# Design review: a helical minibinder against an acetylxylan esterase

A tryptophan flanked by two histidines in a loop was the most distinctive residue of this site. Around it lay further loops rich in tyrosines and small polar residues, along with several charged side chains. The target was an acetylxylan esterase / glucomannan deacetylase from Pseudomonadota.

Target sequence: MKPHALIGLLAGMLLSSSLYAADSTKPLPLHIGGRVLVESPANQPVSYTYSWPAVYFETAFKGQSLTLKFDDDQNIFRLIVDDKAPVVINKPGKVDYPVESLAPGKHRVRLEKLTETQSTSGRFLGFYTDPSAKPLALPKRKRQIEFIGDSFTVGYGNTSPSRECTDEELFKTTNSQMAFGPLTAKAFDADYQINASSGFGIVRNYNGTSPDKSLLSLYPYTLNNPDQLYHNKHWKPQVIVIGLGTNDFSTALNDNERWKTREALHADYVANYVKFVKQLHSNNARAQFILMNSDQSNGEIAEQVGKVVAQLKGGGLHQVEQIVFKGLDYSGCHWHPSANDDQLLANLLITHLQQKKGIW

The binder had 78 residues and met the target through three helices.

Starting sequence: MERHMGLYNGLVPALEQVGAKTKRGKEVFELIQELVAKAFNNEELFQRLKAVFKRLEESGDIEQAYRDLMALKERFLK

All structures and outcomes described here were computed, and none was measured in the laboratory. Each mutant was built from and compared with the parent sequence, meaning the best design up to that point.

## 1. E2S

Binder Glu2, at the start of helix 1, made a backbone hydrogen bond to target Tyr156. In terms of predicted binding, E2S was an improvement over the parent sequence. Ser2 only grazed Tyr156, while binder Met5 gained contact with target His336. Shedding a long acidic side chain may have helped the helix end settle. The edit was carried forward.

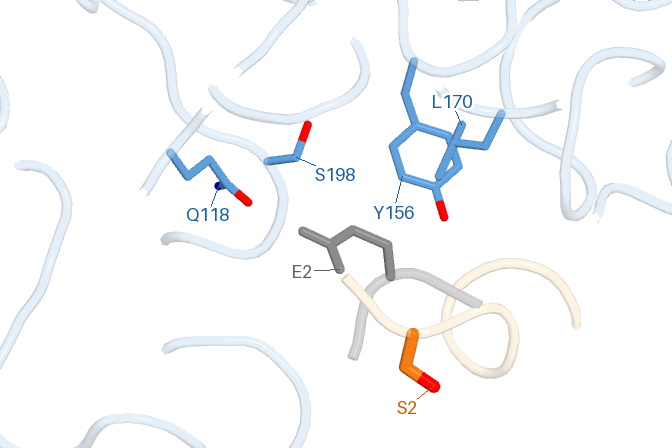
E2S is shown near target Tyr156 and Leu170, with the old side chain gray, the new one orange and target residues blue. Only one of the repeated predictions is pictured each time, with dashes for its possible hydrogen bonds; the description keeps to bonds found in a majority of the models.

## 2. A37I

Binder Ala37, in helix 2, lay against target Thr251 and made a backbone hydrogen bond to target Asn207. Per the model, binding after A37I moved sharply downward from the parent sequence. The complex could not be modelled reliably, so crowding by the branched isoleucine remained a conjecture.

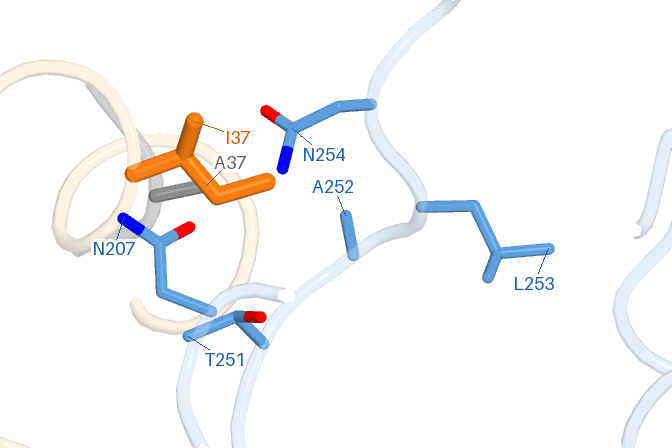
A37I is shown with target Asn207, Thr251 and Ala252.

## 3. Q33F

Binder Gln33, in helix 2, rested against target Thr251 and hydrogen-bonded to the target backbone at Phe249 and Ala252, the latter through its own backbone. Set against the parent sequence, the Q33F mutant was far inferior in predicted binding. No trustworthy pose emerged. Phenylalanine lacked the hydrogen-bonding amide and may also have been too bulky for this loop.

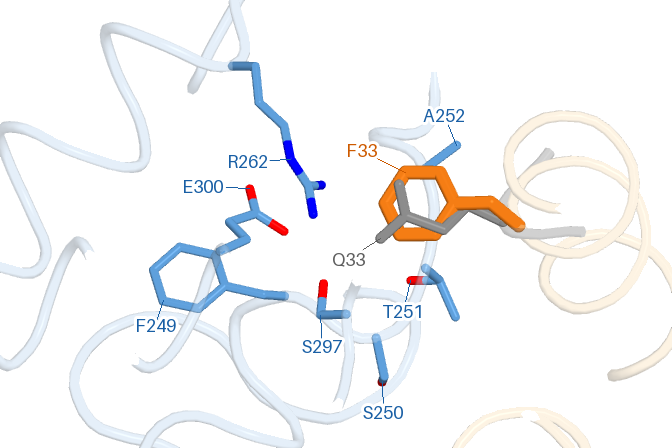
Q33F is shown beside target residues Phe249 through Ala252.

## 4. M5W

Binder Met5, in helix 1, nestled among target Tyr156, Gly199, Tyr206 and His336. For computed binding, M5W was a step backward from the parent sequence. Trp5 had only a backbone hydrogen bond to Tyr206, and binder Leu7, Tyr8 and Asn9 lost packing against target Trp335, Ser297 and Tyr330, respectively. The rigid indole probably could not fit where flexible methionine had.

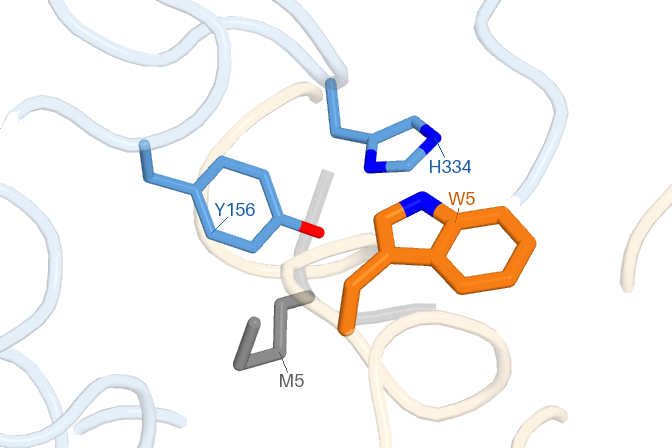
M5W is shown near target Tyr156 and His334, with the old binder laid onto the new pose.

## 5. Q33I

This edit put isoleucine in place of binder Gln33, which engaged target Phe249, Thr251 and Ala252. Modelled binding after Q33I fell far below that of the parent sequence, and the binder could not be placed with confidence. Since a smaller hydrophobic residue fared as badly as phenylalanine, the missing amide seemed a likelier cause than bulk alone.

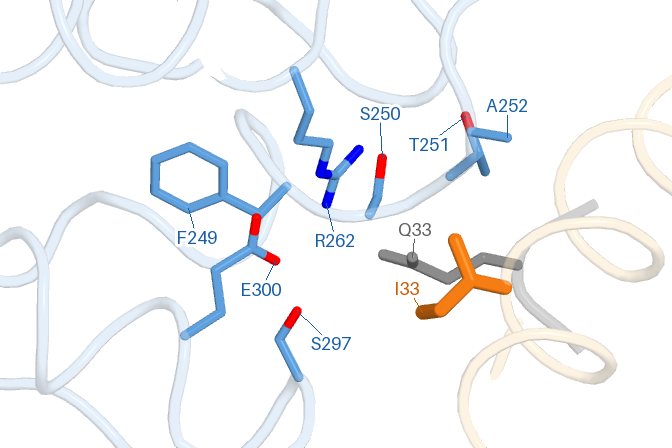
Q33I is shown near target Phe249 and Thr251, with the mutant laid onto the earlier design's pose.

## 6. E34Q

Binder Glu34, in helix 2, only brushed target Ala252. Compared with the parent sequence, the E34Q mutant was indistinguishable in predicted binding. Gln34 stayed just as peripheral, suggesting that the charge mattered little. Binder Leu7 lost contact with target Trp335 at no evident cost. The edit was not kept.

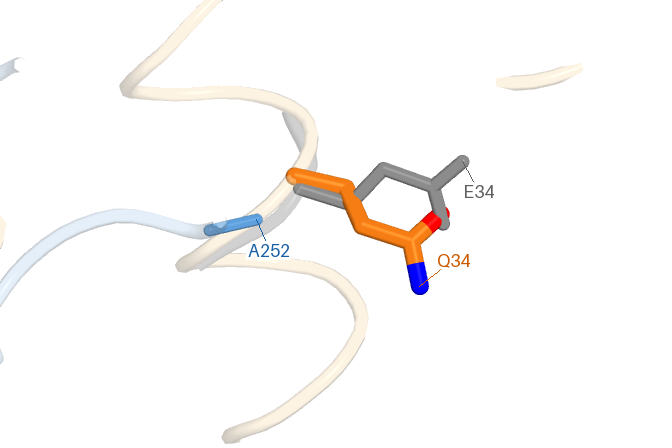
E34Q is shown beside target Ala252.

## 7. V36A

Binder Val36, in helix 2, made glancing contact with target Tyr206 and Thr251. In terms of expected binding, V36A was an advance on the parent sequence. Ala36 touched the same residues just as lightly. Elsewhere, binder Glu16 gained a hydrogen bond to the backbone of target Gly327, and binder Gln33 one to target Glu300, while binder Leu7 and Lys50 lost packing against target Trp335 and Glu164. The smaller, helix-favoring alanine may have helped indirectly by adjusting how the helices sat. V36A joined E2S in the parent sequence.

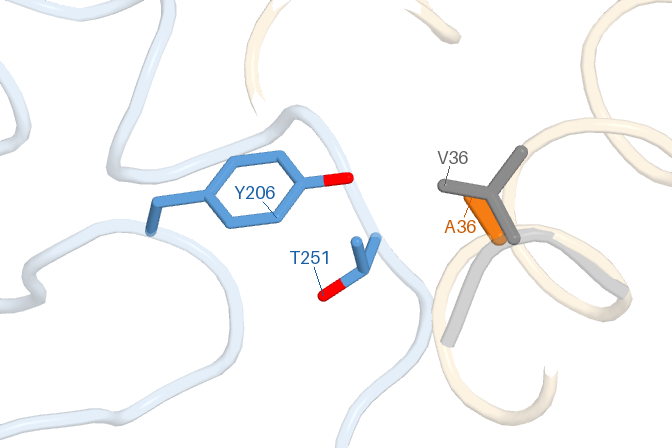
V36A is shown with target Tyr206 and Thr251.

## 8. F53D

Binder Phe53, in helix 3, leaned on target Trp335. According to the model, binding after F53D dropped steeply relative to the parent sequence. Asp53 scarcely reached the tryptophan, binder Asn9 lost contacts with target Tyr330 and Trp335, and binder Glu16 came near the like-charged target Asp295. A short carboxylate was presumably a poor substitute for an aromatic ring against the indole.

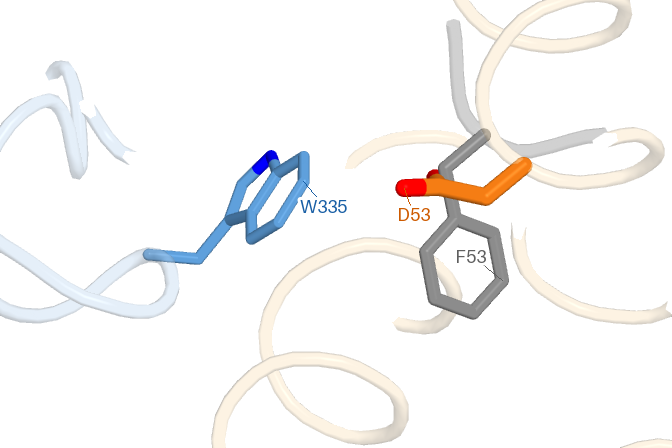
F53D is shown beside target Trp335.

## 9. A37L

In the current parent sequence, binder Ala37 still made its backbone hydrogen bond to target Asn207. Set against that parent, the A37L mutant showed inferior computed binding. Leu37 contacted target Thr251 and Ala252 but lacked the Asn207 bond, and binder Phe40 lost contact with target Thr209. Together with A37I, this suggested that a small side chain let the backbone approach the target closely.

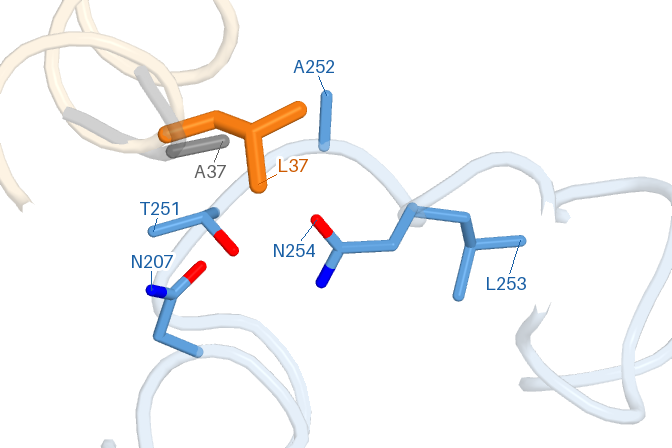
A37L is shown with target Asn207, Thr251 and Ala252.

## 10. R3V

Binder Arg3, in helix 1, lay against target His334. For predicted binding, R3V was a large step backward from the parent sequence. Val3 still touched His334 and binder Met1 reached target Ser198, but binder His4 and Phe53 lost packing against target Tyr206 and Trp335. Valine, short and branched near the backbone, may have unsettled the start of the helix, and the lost positive charge could also have mattered.

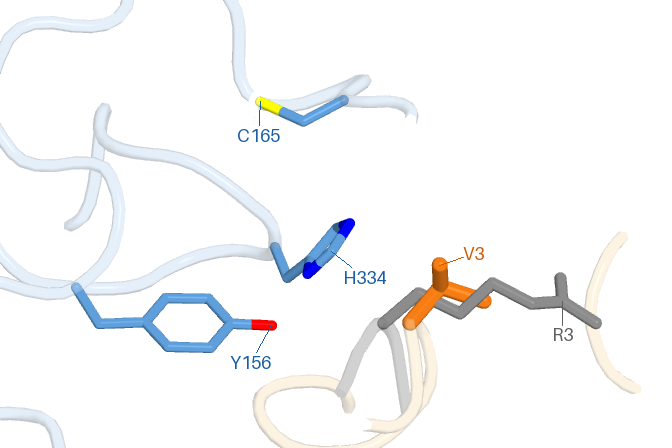
R3V is shown with target Tyr156, Cys165 and His334.

## 11. G6N

Binder Gly6, in helix 1, sat just within reach of target His334, Trp335 and His336. Per the model, G6N sent binding far downward from the parent sequence. Asn6 hydrogen-bonded to His336 and the Trp335 backbone. However, binder Pro13, Glu16 and Gln33 lost contacts with target Tyr330, Gly327 and Glu300, respectively, and Glu16 approached the acidic target Asp295. The added side chain probably acted as a wedge, gaining local bonds at the expense of the wider fit.

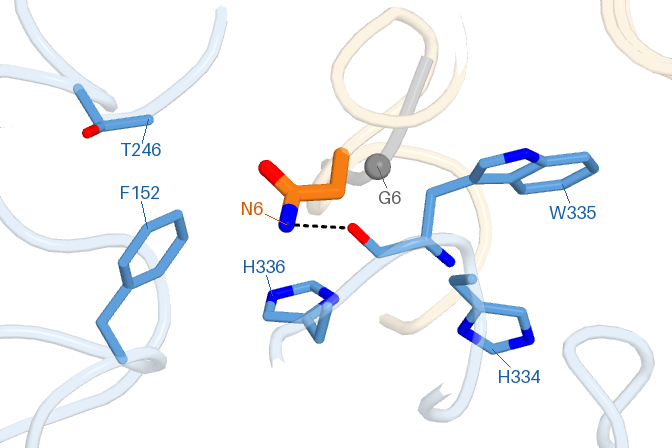
G6N is shown with target His334, Trp335 and His336.

## 12. H4Y

Binder His4, in helix 1, met target Tyr206 through both packing and a backbone hydrogen bond. Beside the parent sequence, the H4Y mutant was inferior in modelled binding. Tyr4 kept the bond but not the packing, and binder Met5 and Phe53 lost contact with target His336 and Trp335. The larger ring apparently could not sit as histidine had.

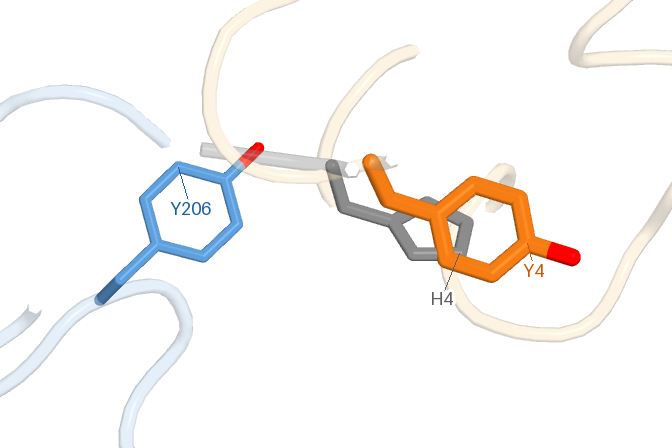
H4Y is shown beside target Tyr206.

## 13. R3K

Binder Arg3, which rested on target His334, was changed to lysine. In terms of predicted binding, R3K was neither a gain nor a loss relative to the parent sequence. Lys3 kept that contact, although binder Met5 lost its contact with target His336. The contrast with valine suggested that the position suited a long, positive side chain, without separating length from charge. Arginine was retained.

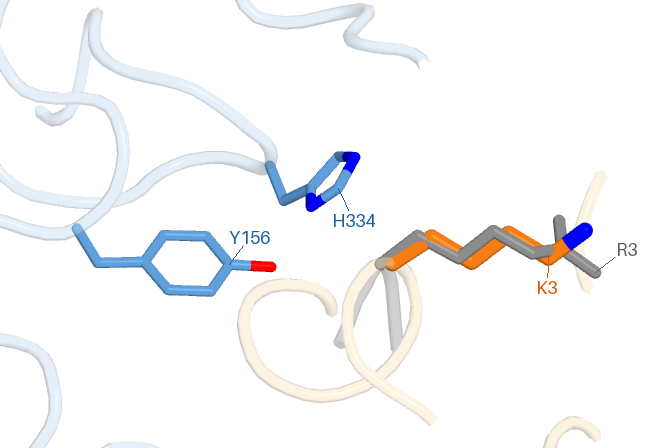
R3K is shown with target Tyr156 and His334.

## 14. Y8F

Binder Tyr8, in helix 1, pressed against target Ser250 and Gln296. Computed binding after Y8F moved neither up nor down from the parent sequence. Phe8 kept those partners and added target Ser297, while binder Ser2 gained a backbone hydrogen bond to target His334. The hydroxyl appeared dispensable in this pose. The edit was not carried forward.

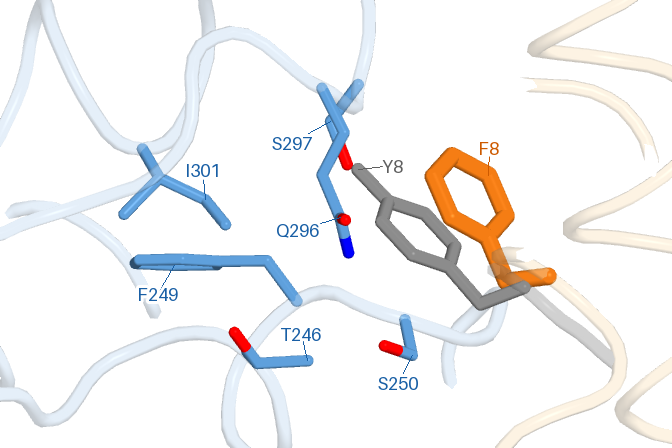
Y8F is shown with target Ser250, Gln296 and Ser297.

## 15. Y8R

Arginine replaced binder Tyr8, the neighbor of target Ser250 and Gln296. Weighed against the parent sequence, the Y8R mutant had far inferior predicted binding. There was no dependable pose to inspect. Given the result with phenylalanine, the likely problem was losing the ring, introducing a charge, or both.

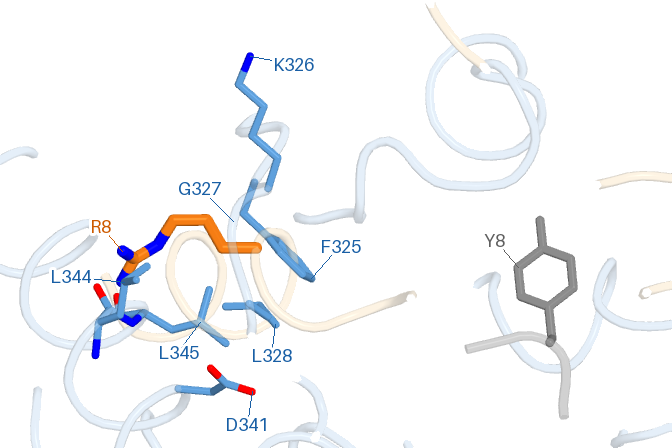
Y8R is shown with target Phe325, Lys326 and Asp341, with the mutant laid onto the earlier design's pose.

## 16. Q33N

Binder Gln33 now hydrogen-bonded to target Glu300, besides engaging target Phe249, Thr251 and Ala252. For expected binding, Q33N was a step back from the parent sequence. Asn33 bonded to the Thr251 backbone and kept the Ala252 bond, but lost those to Phe249 and Glu300. Binder Tyr8 gained packing, while binder Met5, Asn9 and Glu16 lost contacts. The setback was milder than with the hydrophobic replacements, suggesting that both the amide and its reach mattered.

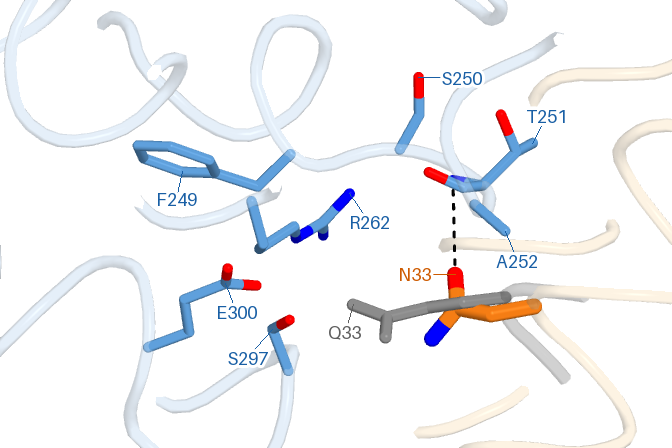
Q33N is shown with target Phe249, Thr251, Ala252 and Glu300.

## 17. P13Y

Binder Pro13, within helix 1, touched target Tyr330. Per the model, binding after P13Y moved sharply upward from the parent sequence. Tyr13 lay against target Arg163, Tyr330 and Trp335 and hydrogen-bonded to Arg163. The pose shifted: binder Met1 and Tyr8 gained contact with target Tyr206, and binder Ser2 bonded to target Asp167. Meanwhile, binder Arg3, His4 and Met5 lost packing against target His334, Tyr206 and Tyr156, respectively.

A ring bearing a hydroxyl plausibly suited this aromatic and cationic patch. Removing a proline may also have relaxed the helix, and this mutant did not separate the two effects. The edit was kept.

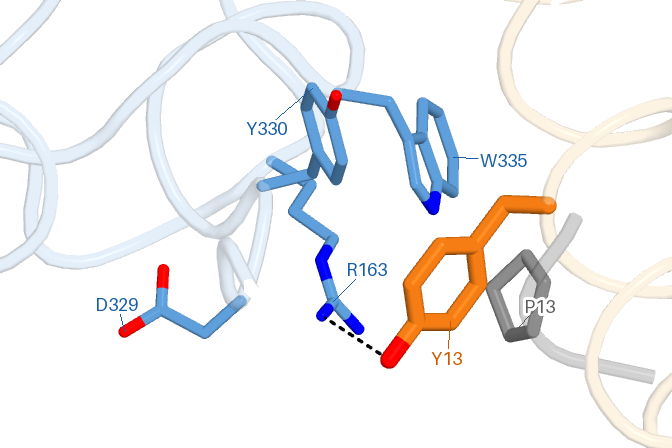
P13Y is shown with target Arg163, Tyr330 and Trp335, with the old binder laid onto the new pose.

## The final design

The best design overall was E2S+V36A+P13Y. Its predicted binding was far better than that of the starting design, and its interface was modelled with confidence.

Final sequence: MSRHMGLYNGLVYALEQVGAKTKRGKEVFELIQELAAKAFNNEELFQRLKAVFKRLEESGDIEQAYRDLMALKERFLK

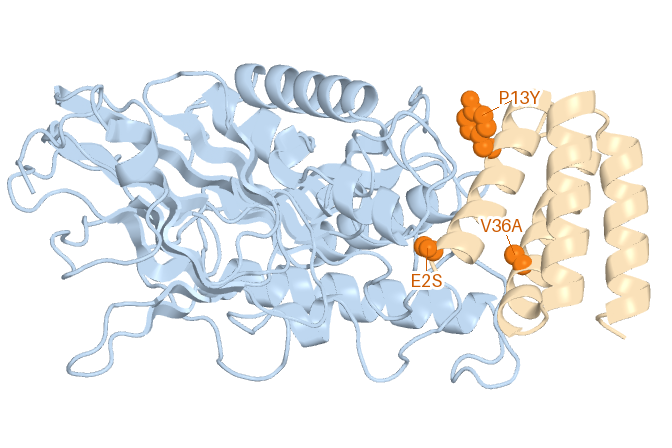
The whole final complex is shown with the target pale blue, the binder pale orange and the side chains that differ from the start as orange spheres.

## What this target wanted from a binder

The predictions favored aromatic side chains around target Trp335, supplied by binder Tyr13 and Phe53, with Tyr13 also reaching target Arg163 and Tyr330. They favored another ring at binder position 8. Phenylalanine served there before the pose shifted, although Tyr8 ended up hydrogen-bonded to the backbone of target Ser250. At binder position 33, glutamine suited the backbone of the same target loop better than any replacement tried.

Binder Met1, Met5, Tyr8 and Phe40 covered target Tyr206 in the final model, with methionine preferred over tryptophan at position 5. Binder Lys38 and Lys54 formed salt bridges with target Asp255 and Glu164, but neither was tested by an edit. Small residues were favored at binder positions 2, 6, 36 and 37.

The predictions argued against added bulk at binder positions 4, 5, 6 and 37, a hydrophobic or shortened side chain at 33, valine at 3, and a charged residue in place of the ring at 8 or 53. Those preferences all came from before the pose shifted, and were least secure at positions 3 and 4, where the original packing had since disappeared.